Scientist: The target is the septum formation inhibitor Maf from Alphaproteobacteria, possibly just one domain of it: MGQADRDFDSLGPENVRNINTQYGAGRTGTLSDGTRVTVRPGSSDGRPTLEMRNPTSNRGTEIRYDP

The starting nanobody, numbered sequentially along its chain, is: QVKLEESGGGLVQAGRSLRLSCAASEHISSFYMLGWFRQAPGKERESVAVILNIFGGESYADSVKGRFTISRDNAKKTLYLQMNSLKPEDTAVYYCAALKDSPRVSFSWGQGTQVTVSS

Modelled complex:
């Protein structure tokens, strides 16, 4: 989670809150342009994952980090 | 490691336009995120415009919708921000940011370019 947490923080999300996902504990927040940002474990291997989603379409990307 | 270099900032009168450029040290077509962020004196950094690569799209802060446009030229490895109808509240240092995962996840910031809008 280390580098993924740092990258999440570097983006400067607002209204950050802790969440429980089906894959483990994480954090979620929103950038000022509305982009949804979530840092969490991955579904298949628990690897740290940074998820970013467009606020209108709810589509985006998932970036997996090395443990 | 991606290097990002912003240019095009300066002092302009309200109502006028500027175009910011961000030159990358490598091809940008496959990046997971490209974006423009800004930080005004005494304020936290905020996202202005973001492009998410695969299945994503463009998003803009409400304060700039209809006035700013993010774009890129993959052949020139350059990200742009067209800023129209500038207002004094747009005064800030503007930063380019990029996220890629090859060979490792790499999140990079440029050094910033100052935009000052006078009334």
């Amino acid at each position: 989670m280390g580098q993924a947490d740092r990258d999440f923080d570097s983006l400067g999300p607002e209204n950050v809150r802790n969440i429980n996902t089906q894959y483990g504990a994480g954090r979620t927040g929103t950038l000022s342009d509305g982009t949804r940002v979530t840092v969490r474990p991955g579904s298949s291997d628990g690897r740290p994952t940074l998820e970013m989603r467009n606020p209108t379409s709810n589509r985006g990307t998932e970036i997996r980090y090395d443990p | 490691q991606v290097k990002l270099e912003e240019s095009g900032g300066g002092l302009v009168q309200a109502g006028r336009s500027l175009r910011l450029s961000c030159a990358a040290s490598e091809h940008i077509s496959s990046f997971y995120m490209l974006g423009w962020f800004r930080q005004a004196p005494g304020k936290e950094r905020e996202s202005v415009a973001v492009i998410l690569n695969i299945f994503g799209g463009e998003s803009y802060a409400d304060s700039v919708k209809g006035r700013f446009t993010i774009s890129r030229d993959n052949a020139k490895k350059t990200l742009y921000l067209q800023m129209n109808s500038l207002k004094p509240e747009d005064t800030a240092v503007y930063y380019c940011a990029a996220l890629k995962d090859s060979p490792r996840v790499s999140f990079s910031w440029g050094q910033g370019t100052q935009v000052t809008v006078s009334s």

All structures and outcomes here are computed, not measured.

The first trial swaps the nanobody's Phe55 to Leu and Ser59 to Gly, both in CDR2. Would dropping it mean missing a better binder?

Colleague: No, predicted binding declines sharply. Phe55 rests against the target's Arg59, while Ser59 hydrogen-bonds to target Asp33 and Thr35 and touches Pro55. Glycine has no hydroxyl for those bonds, but the variant has no reliable pose, and this trial can't separate the swaps.

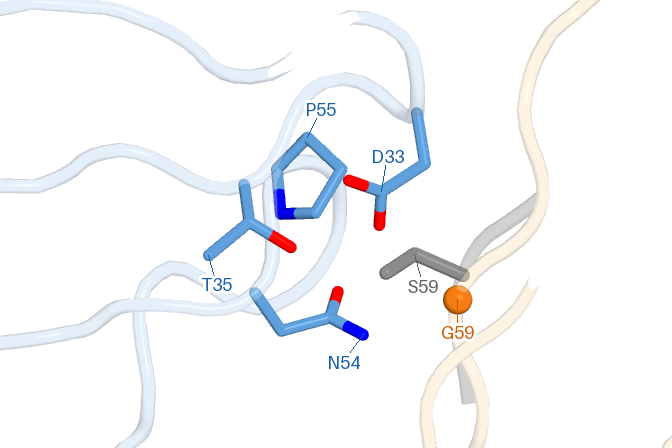
Ser59 to Gly, laid onto the earlier pose by target Asp33, Thr35 and Pro55, with the old side chain gray, the new orange and target residues blue. Each close-up shows one of several predicted models, with close polar atoms joined by dashes; the text counts only contacts that most of the models share.

Scientist: Claim: Met33 to Ile, in CDR1, binds about as well as the running best. True or false?

Colleague: False; it's predicted to bind far worse. Met33 lies against the target's Met52, and with isoleucine no dependable pose emerges. Perhaps a shorter, branched side chain can't settle in as flexible methionine does.

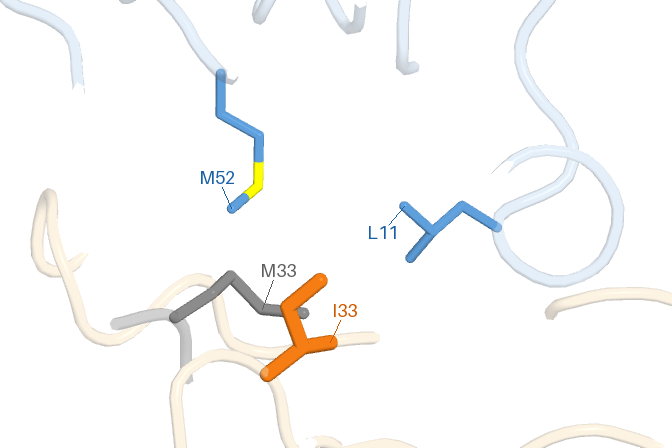
Met33 to Ile, with target Leu11 and Met52.

Scientist: Does Tyr32 to Leu, also in CDR1, make a better or a worse binder?

Colleague: A better one, by prediction, and it becomes the running best. Leucine covers target Thr61 and Ile63 as tyrosine does, though framework Ser47 loses a backbone hydrogen bond to target Ser32. The contacts don't explain the gain; possibly a smaller nonpolar group suits that strand.

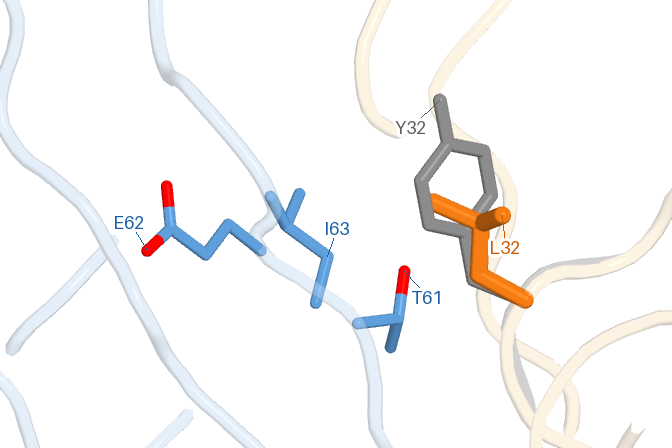
Tyr32 to Leu, with target Thr61, Glu62 and Ile63.

Scientist: Give me a call on Leu52 to Val, in CDR2: keep, cut or indifferent?

Colleague: Cut; modelled binding worsens greatly. Leucine nestles against target Met52, Arg53 and Asn54, whereas valine only grazes Met52 and Thr61. The nanobody's Ile54 and Phe55 find new contacts, but its Glu58 and Ser59 lose hydrogen bonds. Valine seems too short to hold the loop in place.

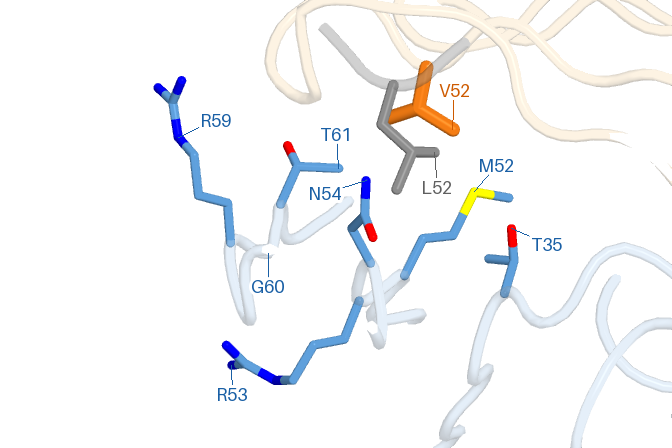
Leu52 to Val, with target Met52, Arg53, Asn54 and Thr61.

Scientist: Is Leu52 to Phe with Glu58 to Gln expected to enhance or reduce affinity?

Colleague: It's expected to reduce it greatly. The ring keeps target Met52 and Asn54 but trades Arg53 for Thr35. Glu58's backbone hydrogen bond to target Asn54 fades to a faint touch with glutamine. Either swap could be responsible.

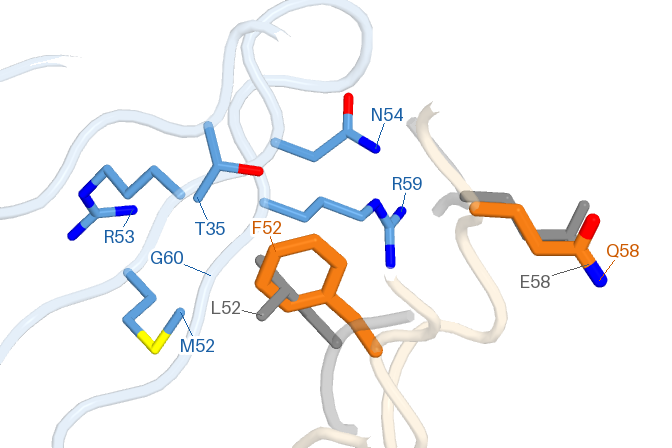
Leu52 to Phe and Glu58 to Gln, with target Thr35, Met52, Arg53 and Asn54.

Scientist: Suppose we drop Met33 to Ile paired with Leu52 to Phe. Do we miss a better binder?

Colleague: No, predicted binding falls steeply. Isoleucine still reaches target Met52, and phenylalanine keeps leucine's partners while adding target Thr35. Yet Glu58 again loses its backbone bond to target Asn54, so touching more residues needn't mean fitting better.

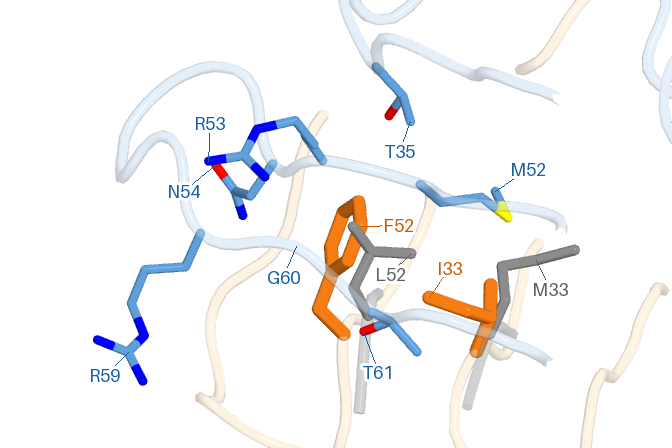
Leu52 to Phe and Met33 to Ile, with target Thr35, Met52, Arg53 and Asn54.

Scientist: True or false: Val50 to Tyr, in CDR2, binds about as well as the running best?

Colleague: False; it's computed to be far weaker. Val50 sits against target Asp33, which the nanobody's Ser47 and Ser59 also hydrogen-bond. The variant has no trustworthy pose, so I can only infer that a ring crowds this spot.

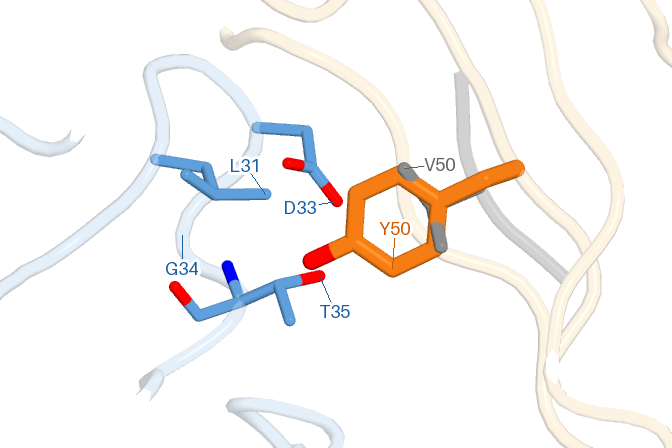
Val50 to Tyr, laid onto the earlier pose by target Leu31, Asp33 and Thr35.

Scientist: How would you assess Leu52 to Phe alone, better or worse?

Colleague: Much worse, in the prediction. Leucine's fit against target Met52, Arg53 and Asn54 gives way to no convincing pose at all. With valine also faring poorly, the site appears to need leucine's particular size and shape.

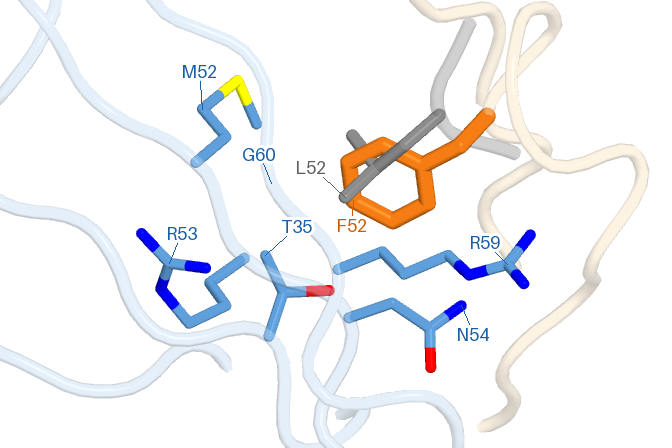
Leu52 to Phe, with target Met52, Arg53 and Asn54.

Scientist: Keep, cut or indifferent on Glu58 to Tyr?

Colleague: Cut; predicted binding is far poorer, and the pose is uncertain. Glu58 bonds to target Asn54 through its backbone, which tyrosine could also do, so that contact doesn't explain the loss.

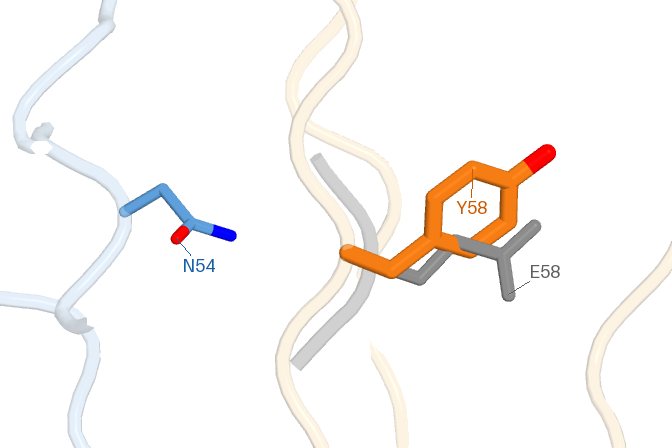
Glu58 to Tyr, laid onto the earlier pose by target Asn54.

Scientist: Should Leu32 to Pro, with Leu99 to Met in CDR3, raise or lower affinity?

Colleague: It's expected to raise it, and both swaps join the running best. Proline retains target Thr61 and Ile63 and may stiffen CDR1. Methionine keeps leucine's contact with target Ile63 and extends to Leu50, plausibly filling a hydrophobic patch. Ser47 regains hydrogen bonding to target Ser32, while some packing, including framework Phe37 on target Leu31, is lost. Neither swap can take the credit alone.

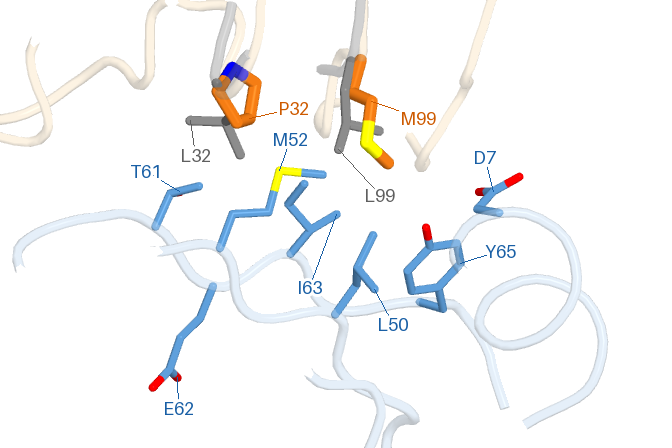
Leu99 to Met and Leu32 to Pro, with target Leu50, Thr61 and Ile63.

Scientist: Would leaving out Gly56 to Ala with Arg104 to Lys cost us a better binder?

Colleague: No, it's predicted to bind about the same, so the running best stands. In CDR2, alanine keeps glycine's backbone bond to target Asn54, adds one to Ser57 and touches Arg59. In CDR3, arginine's salt bridge to target Asp66 dwindles to slight contact with lysine. The effects may cancel, or both may be small.

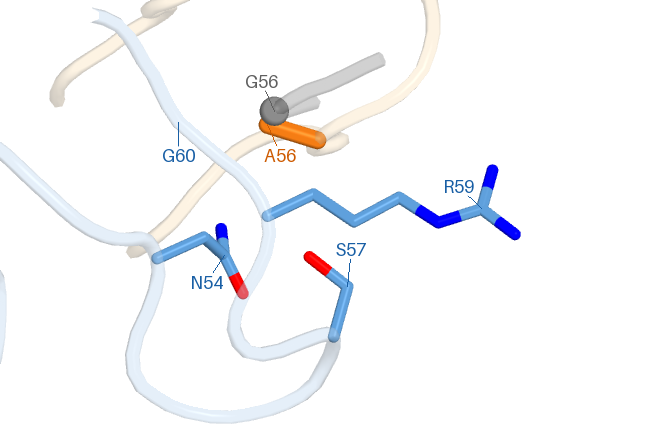
Gly56 to Ala, with target Asn54, Ser57 and Arg59.

Scientist: Claim: Val50 to His and the running best bind about equally. Is that true?

Colleague: False; modelled binding is far worse. Histidine replaces valine's packing with a hydrogen bond to target Asp33, but Ser59 loses its bonds to target Asp33 and Thr35. As with tyrosine, bulk here probably disturbs the neighbours.

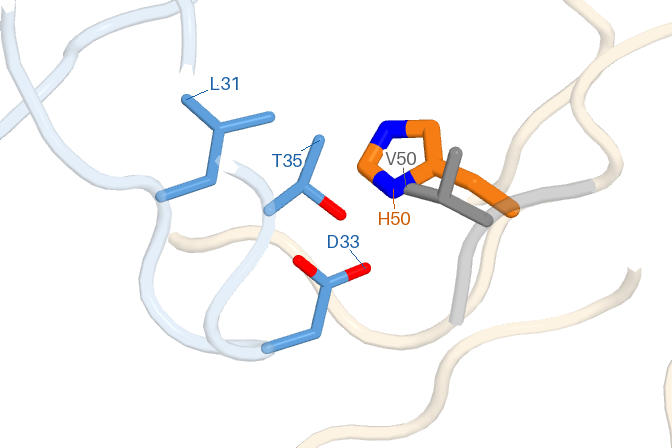
Val50 to His, with target Leu31, Asp33 and Thr35.

Scientist: Does Ser59 to Asp leave us with a better or a worse binder?

Colleague: A far worse one, as predicted. Aspartate gains a salt bridge to target Arg59 and a hydrogen bond to Ser57. But it gives up serine's bonds to target Asp33 and Thr35 and puts negative charge beside Asp33, which likely outweighs those gains.

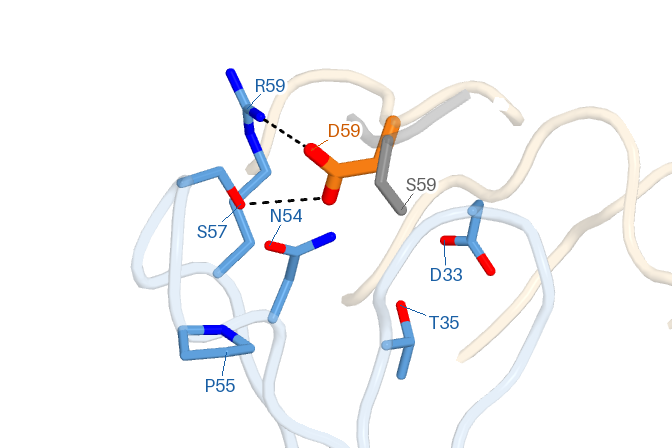
Ser59 to Asp, with target Asp33, Thr35, Ser57 and Arg59.

Scientist: What's your call on Pro32 to Asp together with Ser59 to Asp?

Colleague: Cut; computed binding worsens greatly. The nanobody's Asp32 keeps proline's contacts and hydrogen-bonds to target Thr61, but its Asp59 again faces the like charge of target Asp33. The backbone bonds to target Asn54 and the salt bridge to Asp66 vanish. Ser59 to Asp is already costly alone, so position 32 is hard to judge.

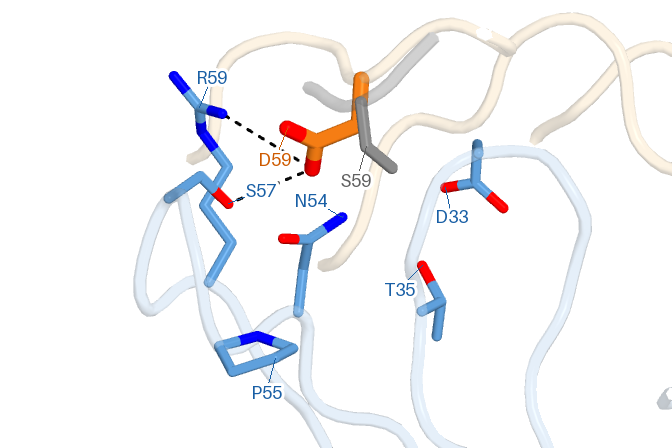
Ser59 to Asp, with target Asp33, Thr35, Asn54 and Arg59.

Scientist: Is Phe55 to Leu by itself expected to enhance or reduce affinity?

Colleague: Neither is expected, and the running best keeps phenylalanine. Leucine leans on target Arg59 too, so the ring seems dispensable. That points toward Ser59 to Gly as the trouble in the first trial, although the background differs.

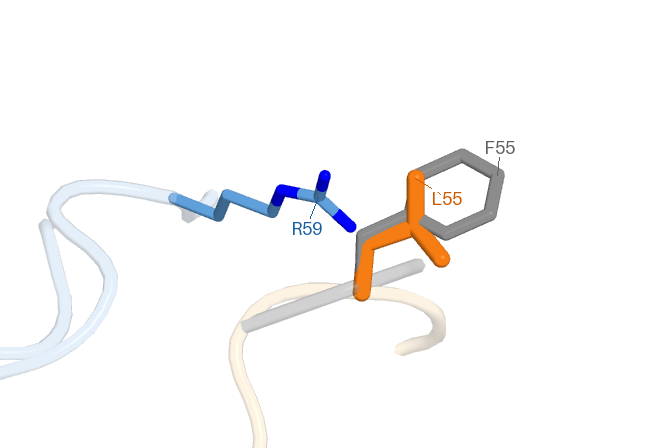
Phe55 to Leu, with target Arg59.

Scientist: If I drop Gly56 to Val with Asp101 to Pro, am I missing a better binder?

Colleague: No, predicted binding declines sharply. Valine presses on target Arg59 and Gly60 but loses the backbone bond to Asn54 that glycine and alanine both make. In CDR3, Asp101 only brushes target Ile63, and proline makes no lasting contact. Either swap might distort its loop.

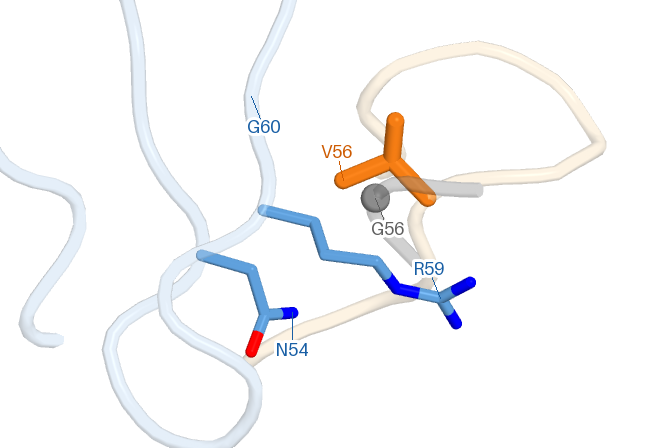
Gly56 to Val, with target Asn54, Arg59 and Gly60.

Scientist: True or false: Pro32 to Tyr with Ser59 to Phe roughly matches the running best?

Colleague: False; it's predicted to bind far worse, with no credible pose. Tyrosine undoes the compact contact with target Thr61 and Ile63, though the starting design accommodates it. I suspect phenylalanine more, since it's bulky and can't make serine's bonds to target Asp33 and Thr35.

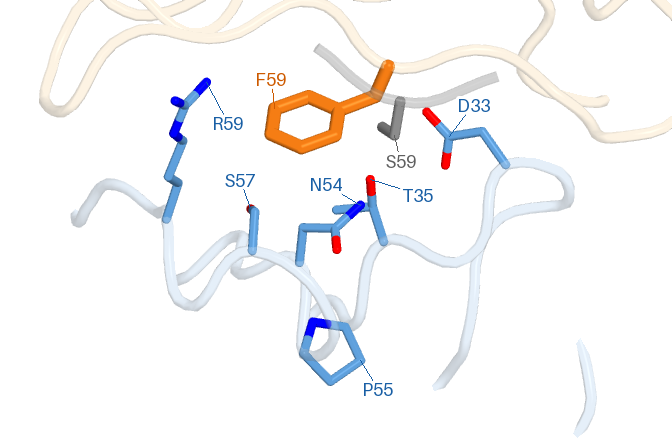
Ser59 to Phe, with target Asp33, Thr35 and Pro55.

Scientist: With Pro32 and Met99 in place, is Leu52 to Phe better or worse?

Colleague: Far worse, by prediction. The ring again trades target Arg53 for Thr35, Glu58 loses its backbone bond to target Asn54, and Met99 slips off target Leu50. The extra bulk seems to shift contacts well beyond CDR2.

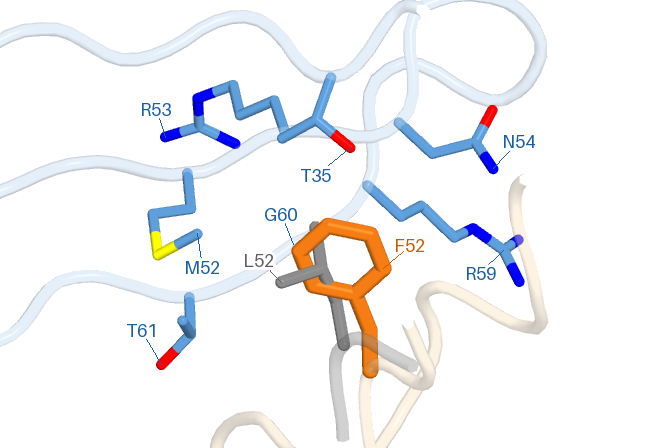
Leu52 to Phe, with target Thr35, Met52, Arg53 and Asn54.

Scientist: And Ile54 to Met with Ser59 to Gly: keep, cut or indifferent?

Colleague: Cut; modelled binding drops steeply. The nanobody's position 54 only skims target Gly60 with either side chain. Glycine forfeits serine's hydrogen bonds and hardly meets target Asp33, and Arg104's salt bridge also goes. The missing hydroxyl is the likelier cause, though it isn't isolated.

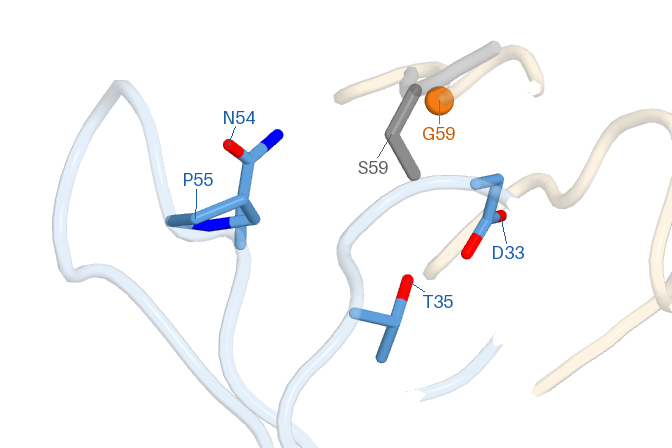
Ser59 to Gly, with target Asp33, Thr35 and Pro55.

Scientist: Which design is best overall?

Colleague: The one with Pro32 and Met99 replacing the starting Tyr32 and Leu99. It's predicted to bind far better than the start, with a confidently modelled interface: QVKLEESGGGLVQAGRSLRLSCAASEHISSFPMLGWFRQAPGKERESVAVILNIFGGESYADSVKGRFTISRDNAKKTLYLQMNSLKPEDTAVYYCAAMKDSPRVSFSWGQGTQVTVSS

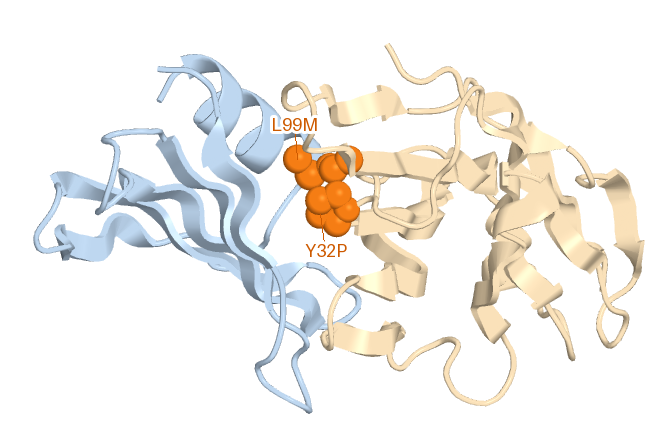
The final complex, with the target pale blue, the nanobody pale orange and side chains that differ from the start as orange spheres.

Scientist: So what does this target want from a binder?

Colleague: The predictions favor a close nonpolar fit along its strands: compact proline or leucine at nanobody position 32 against target Thr61 and Ile63, Met33 against target Met52, and Leu52 against target Met52 through Asn54. Met99, favored alongside Pro32, reaches target Leu50 and Ile63.

Around target Asp33, they favor small side chains: Val50 for packing, Ser47 and Ser59 for hydrogen bonds. The nanobody's Gly56 and Glu58 hold target Asn54 through their backbones. Its Phe37 and Phe107 cover target Leu11 and its Val105 meets target Ile63 and Tyr65, though no trial tests those. Position 55 accepts leucine, and Ala56 with Lys104 is tolerated.

The predictions argue against rings at nanobody positions 50 and 52, valine at 52, isoleucine at 33, tyrosine at 58, and replacing Ser59, especially with a negative charge beside target Asp33.